The target was an HPt domain-containing protein from leotiomyceta.

Target sequence: MRPCVHSSDPVQSEPRTSIMAPSAQTEDEPRNNLLILSEYEYLDVGTFEQILEMDDDEDRDFSRSIVYGFFEQAEATFTQMESAISDEDLDELSQLGHFLKGSSATLGLTKVKDACEKIQNYGQQKDASGTHPEPDKSRSLANIKKALAEVKNDYHDVVNVLKSFYGDETD

Starting minibinder sequence: MLTEEEKKELKKYIKALLQALLVLQKATIEFAEQEIKEGAKEIRKILIDFQDAYEEMRKIREKFEKEQ

A model of the two together, with the target as the first chain:
Amino acid sequence: MRPCVHSSDPVQSEPRTSIMAPSAQTEDEPRNNLLILSEYEYLDVGTFEQILEMDDDEDRDFSRSIVYGFFEQAEATFTQMESAISDEDLDELSQLGHFLKGSSATLGLTKVKDACEKIQNYGQQKDASGTHPEPDKSRSLANIKKALAEVKNDYHDVVNVLKSFYGDETD
Amino acid sequence: MLTEEEKKELKKYIKALLQALLVLQKATIEFAEQEIKEGAKEIRKILIDFQDAYEEMRKIREKFEKEQ
């Protein structure tokens, strides 16, 4: 019943209807959550499963809180990156890229992590791999703008995968 | 190979580390919203150290799971 289109949090204050569970429970597919994760090639399932192992019960409240905490961090970090781009602050952009890269790595979000690493490297005036210098700051900024668009797209994709895994509404 | 009791104890420590990461993440958001930019930057540095610590714990755990 949880995944039916509820406007409020479906976990909190569930009404006590007292009747036996009706047959209209269409969201039993969350029992196959690992299949959802396995179909998305840019999630390192082994890394993410280590977070799932910290859950104490079937509700997965602990891992859910870690994942949704990352969503809040990512959204705030994107806003800060936009501001740092407007300020042409490459050092701040490198620090923000490093920051989000680490959080993405913790969850096994490999595509998001790799795009954040590009931002980190471009903010240090290096190429995407971090190997070769880029002396032109304007090119570094242009590369960061493209990488930020890339990480936002990758983030959107994995957010939908993770929300589907938890049986929550997707965009 | 870790015993079942050692695995249980490690789980408690790993959960504490992940919870600390969550708390620090929320703190950076709050400082940024209040425009306390230098405080947000300092908390980001601390959070990165915790991320690195978690990554090292994860690698150590994988190594023990591979070594019969």

All structures and effects on binding described here came from computational prediction, not from laboratory measurement.

When Ile14Val, Leu18Trp and Ile29Asn were introduced into the binder, the predicted complex was weaker. On the first helix, Val14 still touched the target's Met54, while Asn29 moved from the target's Glu72 to Ala76. Leu18 had rested against the target's Phe62, and the larger tryptophan also reached Met54, Ile66 and Thr106. Broader contact thus did not ensure a better design, though no single edit could be blamed. The starting design remained the parent sequence.

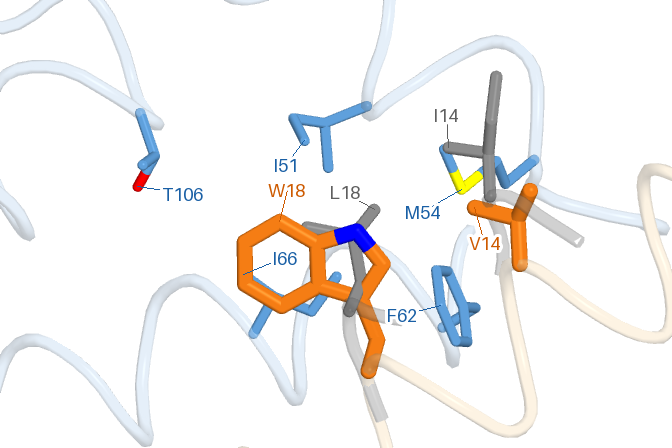
Leu18Trp and Ile14Val near the target's Met54, Phe62 and Ile66, with old side chains gray, new ones orange and target residues blue. Throughout, dashed lines are the polar contacts of just the one model drawn; a bond that most other predictions lack is treated as absent in the text.

Compared with the parent sequence, Arg61Met was computed to be negative for binding. Arg61, on the second helix, had formed a salt bridge with the target's Glu53. Methionine only grazed the target's Gln50, and the binder's Glu62 lost its hydrogen bond to that residue. This polar patch seemed to need a polar partner, and the edit was dropped.

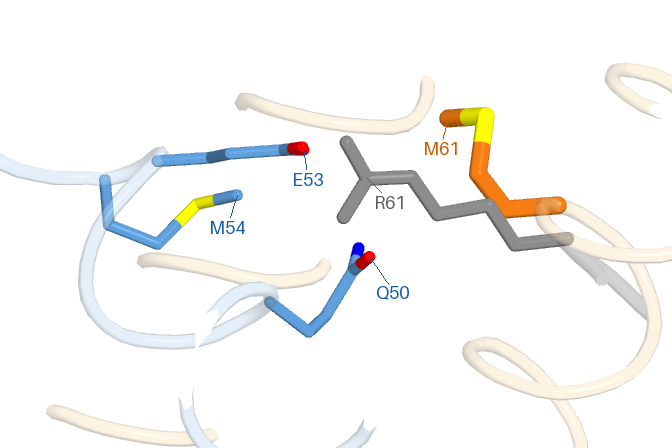
Arg61Met beside the target's Gln50, Glu53 and Met54.

With Lys15Tyr, predicted binding went down. The lysine had lain against the target's Met54 and Phe62, while also hydrogen bonding to the Met54 backbone and pairing with Asp56 in a target loop. Tyrosine kept only the nonpolar contacts. Lysine probably suited this site because it combines a greasy stem with a charged tip, and it was retained.

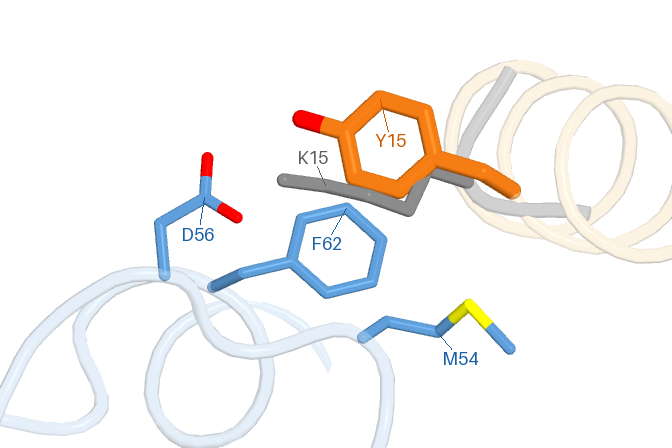
Lys15Tyr with the target's Met54, Asp56 and Phe62.

The variant carrying Arg44Thr, Gln51Asn and Tyr54Leu, all on the second helix, was predicted to be detrimental. Thr44 still met the target's Phe99 but lacked the arginine's salt bridge to Glu92 and contact with Leu96. Asn51 preserved the glutamine's hydrogen bonds to the target's Ser103 and Phe99 backbone, whereas Leu54 scarcely reached Thr106, where the tyrosine had rested. Lost reach at binder positions 44 and 54 was a plausible cause, and none of the edits was kept.

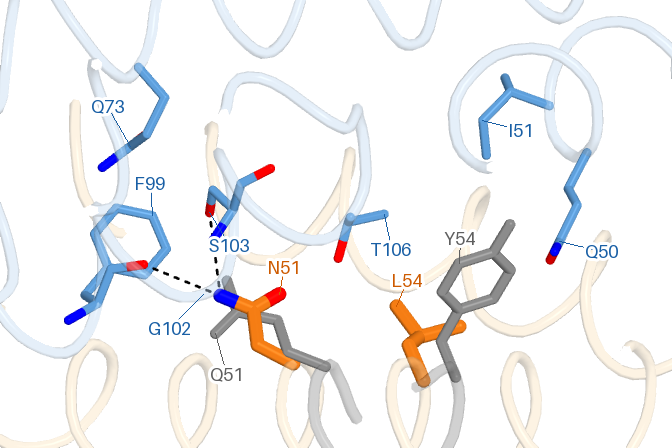
Gln51Asn and Tyr54Leu near the target's Phe99, Gly102, Ser103 and Thr106.

When Lys41Gly, Arg44Asp and Arg58Gln were introduced, the modelled complex was far weaker. Binder positions 41 and 44 lost all steady contact, including both salt bridges to the target's Glu92. Gln58 stayed beside the target's Gln50 but lacked the arginine's hydrogen bond to Thr47. Replacing two positive charges near a glutamate with a helix-loosening glycine and an acid was probably costly. The set was discarded.

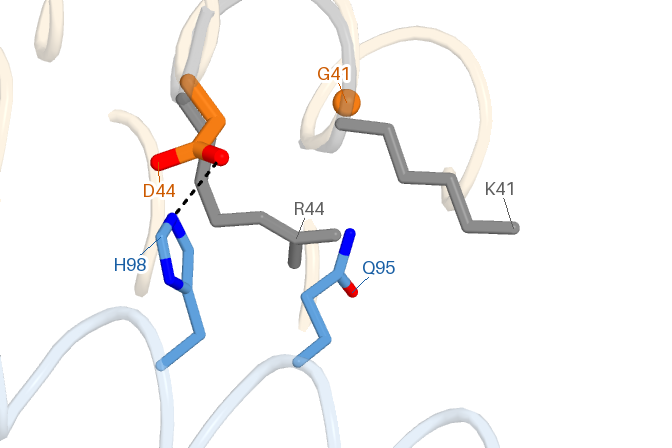
Arg44Asp and Lys41Gly with the target's Gln95 and His98, the old binder laid onto the new pose.

Arg58Lys alone was computed to be flat for binding relative to the parent sequence. Lysine lost the hydrogen bond to the target's Thr47 but still lay along Thr47 and Gln50. That bond therefore appeared dispensable so long as a long, basic side chain covered the site. With nothing gained, Arg58 stayed.

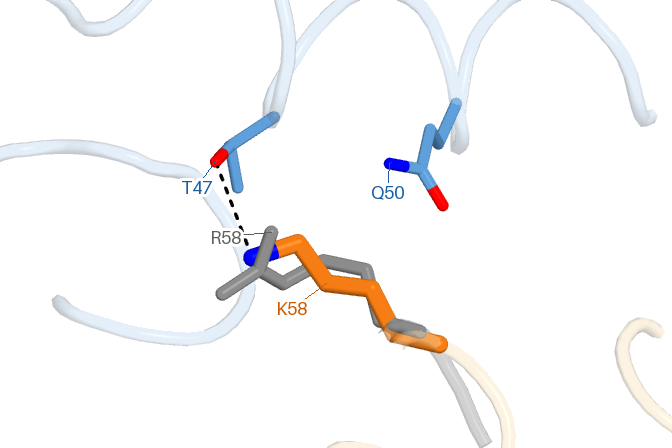
Arg58Lys against the target's Thr47 and Gln50.

For Ile29Lys, predicted binding moved in neither direction. The side chain's contact shifted from the target's Glu72 to Ala76, and the new charge found no salt bridge. The binder's Lys26 also lost its pairing with Glu72, which suggested that this edge of the interface was fairly tolerant. The parent sequence was unchanged.

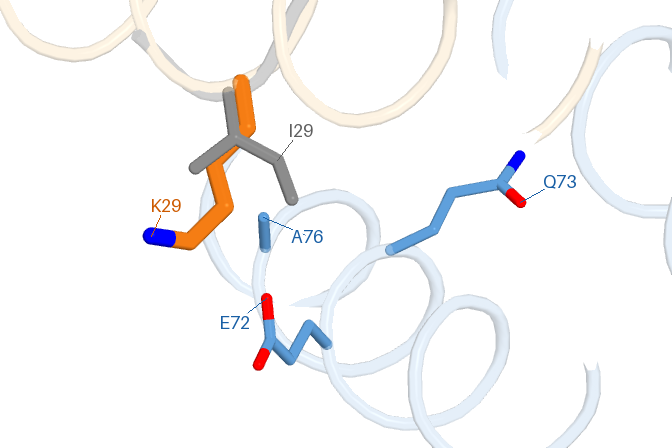
Ile29Lys near the target's Glu72, Gln73 and Ala76.

The Lys11Val variant was predicted to be severely detrimental. Lys11 had hydrogen bonded to the backbone of the target's Glu53, touched Met54 and paired with Asp56. The short valine held no steady contact, and the binder shifted its pose, with its Ile14 and Lys15 both leaving Met54. The lysine appeared to anchor this end of the first helix, and it was retained.

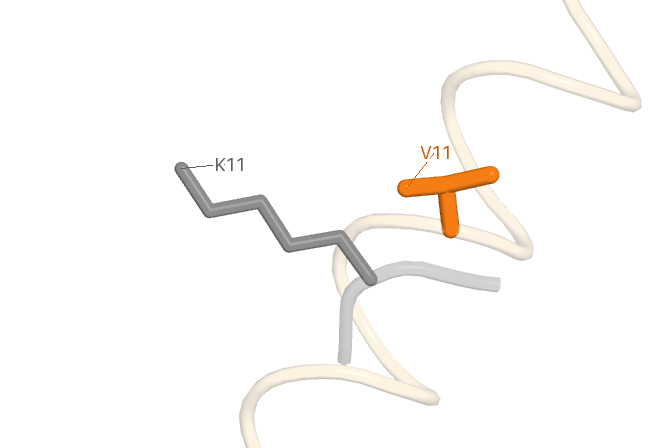
Lys11Val, with the old binder laid onto the new pose and no target residue near enough to be drawn.

When Ile14Gln was introduced, the predicted complex was tighter. Like isoleucine, glutamine lay against the target's Met54, but its amide also hydrogen bonded to Gln50. The binder's Leu18 gained contact with the target's Ile51 and Met54, although the binder's Lys26 and Glu62 lost polar links. Glutamine seemed to fit the border between nonpolar and polar surface by serving both. This variant became the parent sequence.

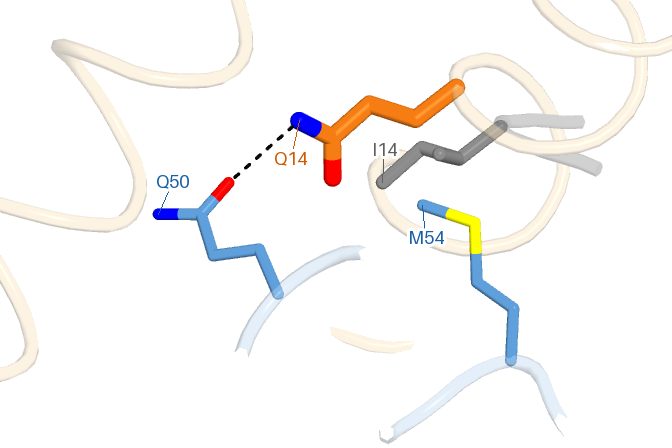
Ile14Gln beside the target's Gln50 and Met54.

Against the new parent sequence, Lys11Leu, Leu22Phe and Lys41Asn together were computed to be negative for binding. Leu11 still touched the target's Glu53 and Met54 but could not make the lysine's hydrogen bond to the backbone. Phe22 kept the target's Ile66 and exchanged Ser65 for Gly69, while Asn41 reduced the Glu92 salt bridge to a hydrogen bond. The loss of two charged tips may have outweighed the contacts gained elsewhere, and the edits were dropped.

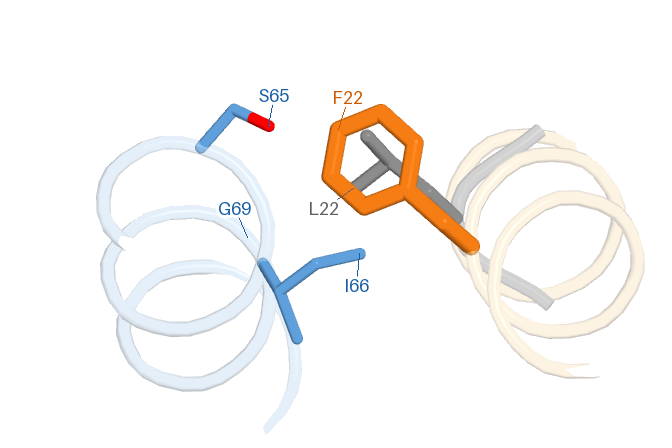
Leu22Phe with the target's Ser65, Ile66 and Gly69.

With Gln19Lys, Lys41Glu and Arg58Trp, predicted binding fell steeply. Lys19 touched the target's Phe62 as the glutamine had, but Glu41 placed a negative charge near the target's Glu92, turning attraction into likely repulsion. Trp58 remained against the target's Gln50 without the arginine's hydrogen bonds, and the binder's Gln14 lost its bond to Gln50 too. Both ends of the interface were disturbed, so the causes could not be separated. None of the edits was carried forward.

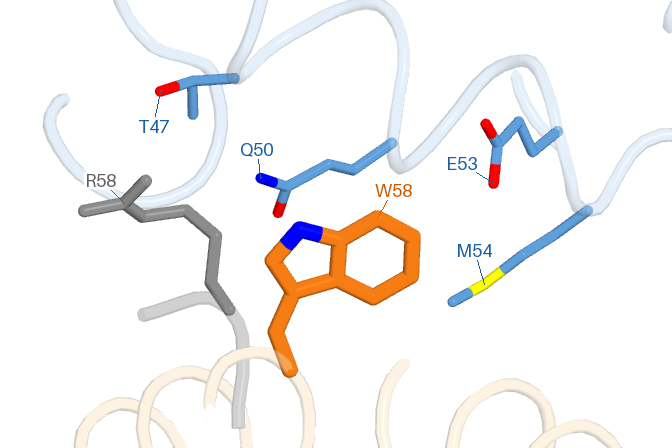
Arg58Trp near the target's Thr47, Gln50 and Glu53.

The combination of Gln25Thr, Arg44His and Arg61Gln was predicted to be detrimental and was not kept. Thr25 touched the target's Gln73 but no longer hydrogen bonded to it. His44 retained only the target's Phe99, giving up Glu92, Gln95 and Leu96, and Gln61 lost the Glu53 salt bridge and hardly reached Gln50. Each replacement was shorter than the original, and together they probably left too many polar partners out of range.

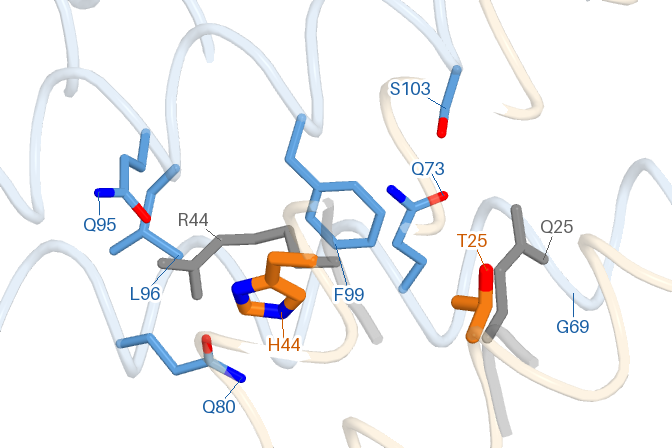
Arg44His and Gln25Thr near the target's Gln73, Gln95, Leu96 and Phe99.

When Arg61His was introduced alone, the modelled complex was about as tight as before. Histidine gave up the salt bridge with the target's Glu53 but hydrogen bonded to Gln50 and lay against it. The binder's Lys26 also regained the target's Glu72. One polar bond apparently could replace another here, an exchange that methionine had not offered. The parent sequence kept Arg61 at this step.

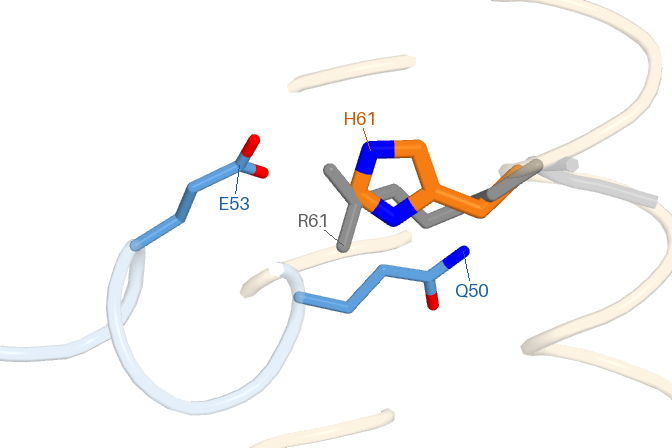
Arg61His beside the target's Gln50 and Glu53.

Leu22Ile, Ile29Val and Arg61Gln together were computed to be negative for binding, and the parent sequence stood. Ile22 preserved contact with the target's Ser65 and Ile66, and Val29 touched Ala76 as well as Glu72. Gln61 again lost the target's Glu53 without bonding to Gln50, and the binder's Gln14 and Arg58 lost their bonds to Gln50, though its Glu62 regained one. A thinner network around that target residue was one plausible explanation.

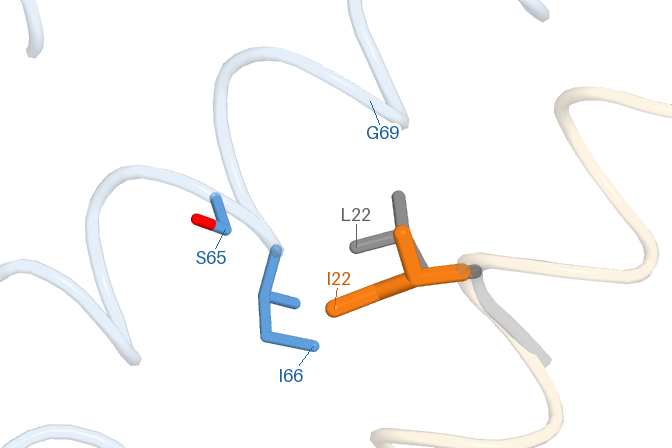
Leu22Ile with the target's Ser65, Ile66 and Gly69.

For Lys11Glu, Gln14Leu and Arg61Met, the predicted direction of binding was downward. Glu11 set a like charge beside the target's Glu53, just as Met61 removed the salt bridge to it. Leu14 touched the target's Gln50 and Met54 but could not supply the glutamine's hydrogen bond. All three edits removed polar bonds from the same patch, consistent with the earlier steps at these positions, and they were discarded.

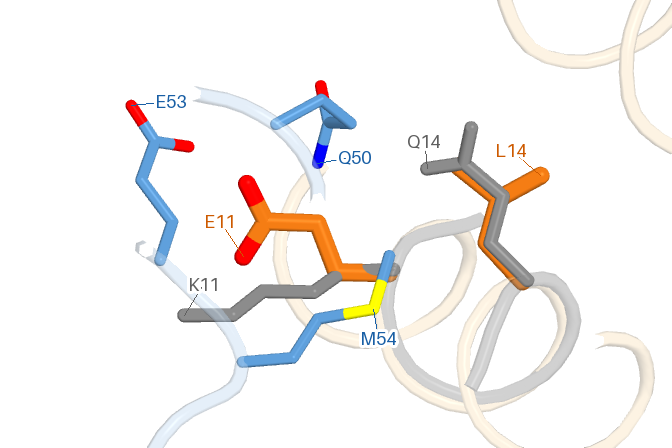
Lys11Glu and Gln14Leu near the target's Gln50, Glu53 and Met54.

The variant with Lys41Arg, Phe50Leu and Arg61His was predicted to be beneficial and became the parent sequence. Arg41 kept the salt bridge to the target's Glu92 and added a backbone hydrogen bond with Gln95, while the binder's Arg44 and Ala32 both reached the target's Gln80. His61 again bonded to the target's Gln50, and binder position 50 made no steady contact before or after. Since Arg61His alone had been neutral, the gain presumably involved the other edits, but neither was tested separately.

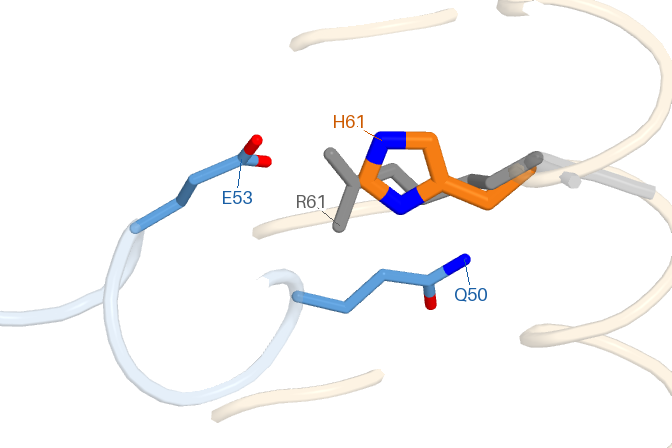
Arg61His with the target's Gln50 and Glu53.

When Ala32Leu, Gln51Asn and Glu62Lys were introduced, the predicted complex was essentially no different. Leu32 touched the target's Gln80 as alanine had, and Asn51 kept Gly102 and Ser103 while adding a hydrogen bond to Thr106. Binder position 62 only skimmed the target with either charge. The binder's Arg41 and Arg44 each lost a hydrogen bond, so gains and losses may have cancelled. The edits were not adopted.

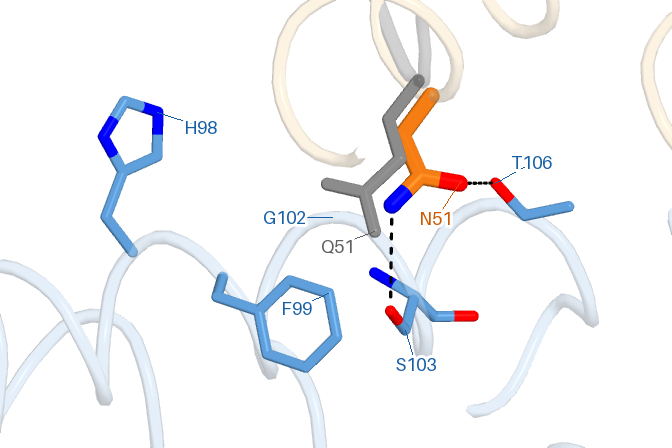
Gln51Asn near the target's Gly102, Ser103 and Thr106.

Relative to the parent sequence, Gln25Asp, Leu47His and Arg58Thr were computed to be negative for binding. Asp25 gained a hydrogen bond to the target's Gln73, and His47 stayed against Phe99, though with a more polar ring in place of leucine. Thr58 lost the target's Thr47 and scarcely met Gln50, to which the binder's Gln14 and His61 also ceased to bond. A long side chain at binder position 58 may have supported that whole cluster. The set was dropped.

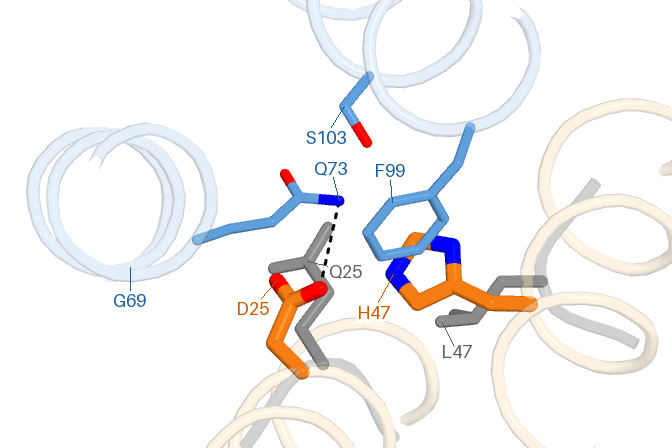
Gln25Asp and Leu47His near the target's Gln73 and Phe99.

With Ile48Val, predicted binding showed no clear change. The smaller valine still rested against the target's His98 and Phe99, although the binder's Arg41 and Arg44 lost their links to Gln95. Either branched nonpolar side chain seemed adequate for this aromatic surface, and Ile48 was retained.

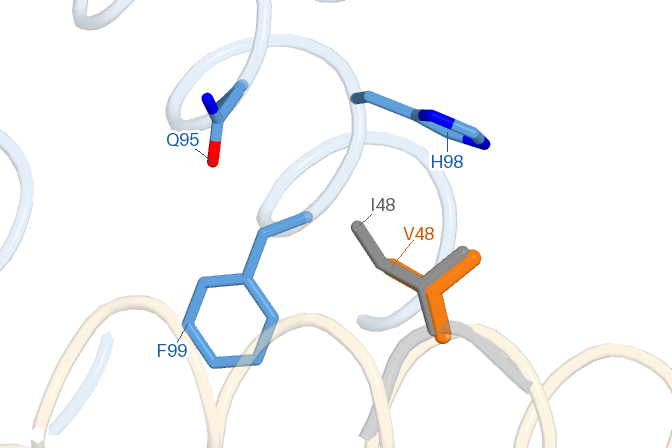
Ile48Val beside the target's Gln95, His98 and Phe99.

The best design overall carried Ile14Gln, Lys41Arg, Phe50Leu and Arg61His. It was predicted to bind better than the starting design, with a confidently modelled interface.

Final sequence: MLTEEEKKELKKYQKALLQALLVLQKATIEFAEQEIKEGAREIRKILIDLQDAYEEMRKIHEKFEKEQ

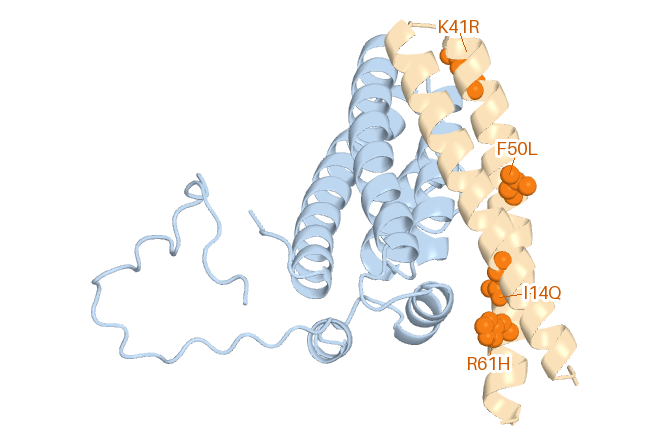
The final complex, with the target pale blue, the binder pale orange and the side chains that differ from the start shown as orange spheres.

The predictions favored a binder with nonpolar contacts flanked by long, polar or basic side chains. On the first helix, Leu18 and Leu22 covered the target surface around Met54, Phe62 and Ile66. On the second, Leu47 and Ile48 met the target's Phe99, an amide at position 51 bonded to Ser103, and Tyr54 rested on Thr106.

At one end, the predictions favored lysines at binder positions 11 and 15, by the target's Glu53, Met54 and Asp56. The target's Gln50 was best served by glutamine at binder position 14, arginine or lysine at 58, and histidine or arginine at 61. At the other end, basic residues were favored at binder positions 41 and 44, facing the target's Glu92 and Gln95. Binder positions 29 and 48 allowed some variation.

The predictions disfavored replacing the side chains at binder positions 11, 15 and 61 with ones that made only nonpolar contact, or none. Designs that placed acids near the target's Glu53 or Glu92, or shortened Arg44 or Arg58 substantially, also fared worse, though those edits always came in combination with others.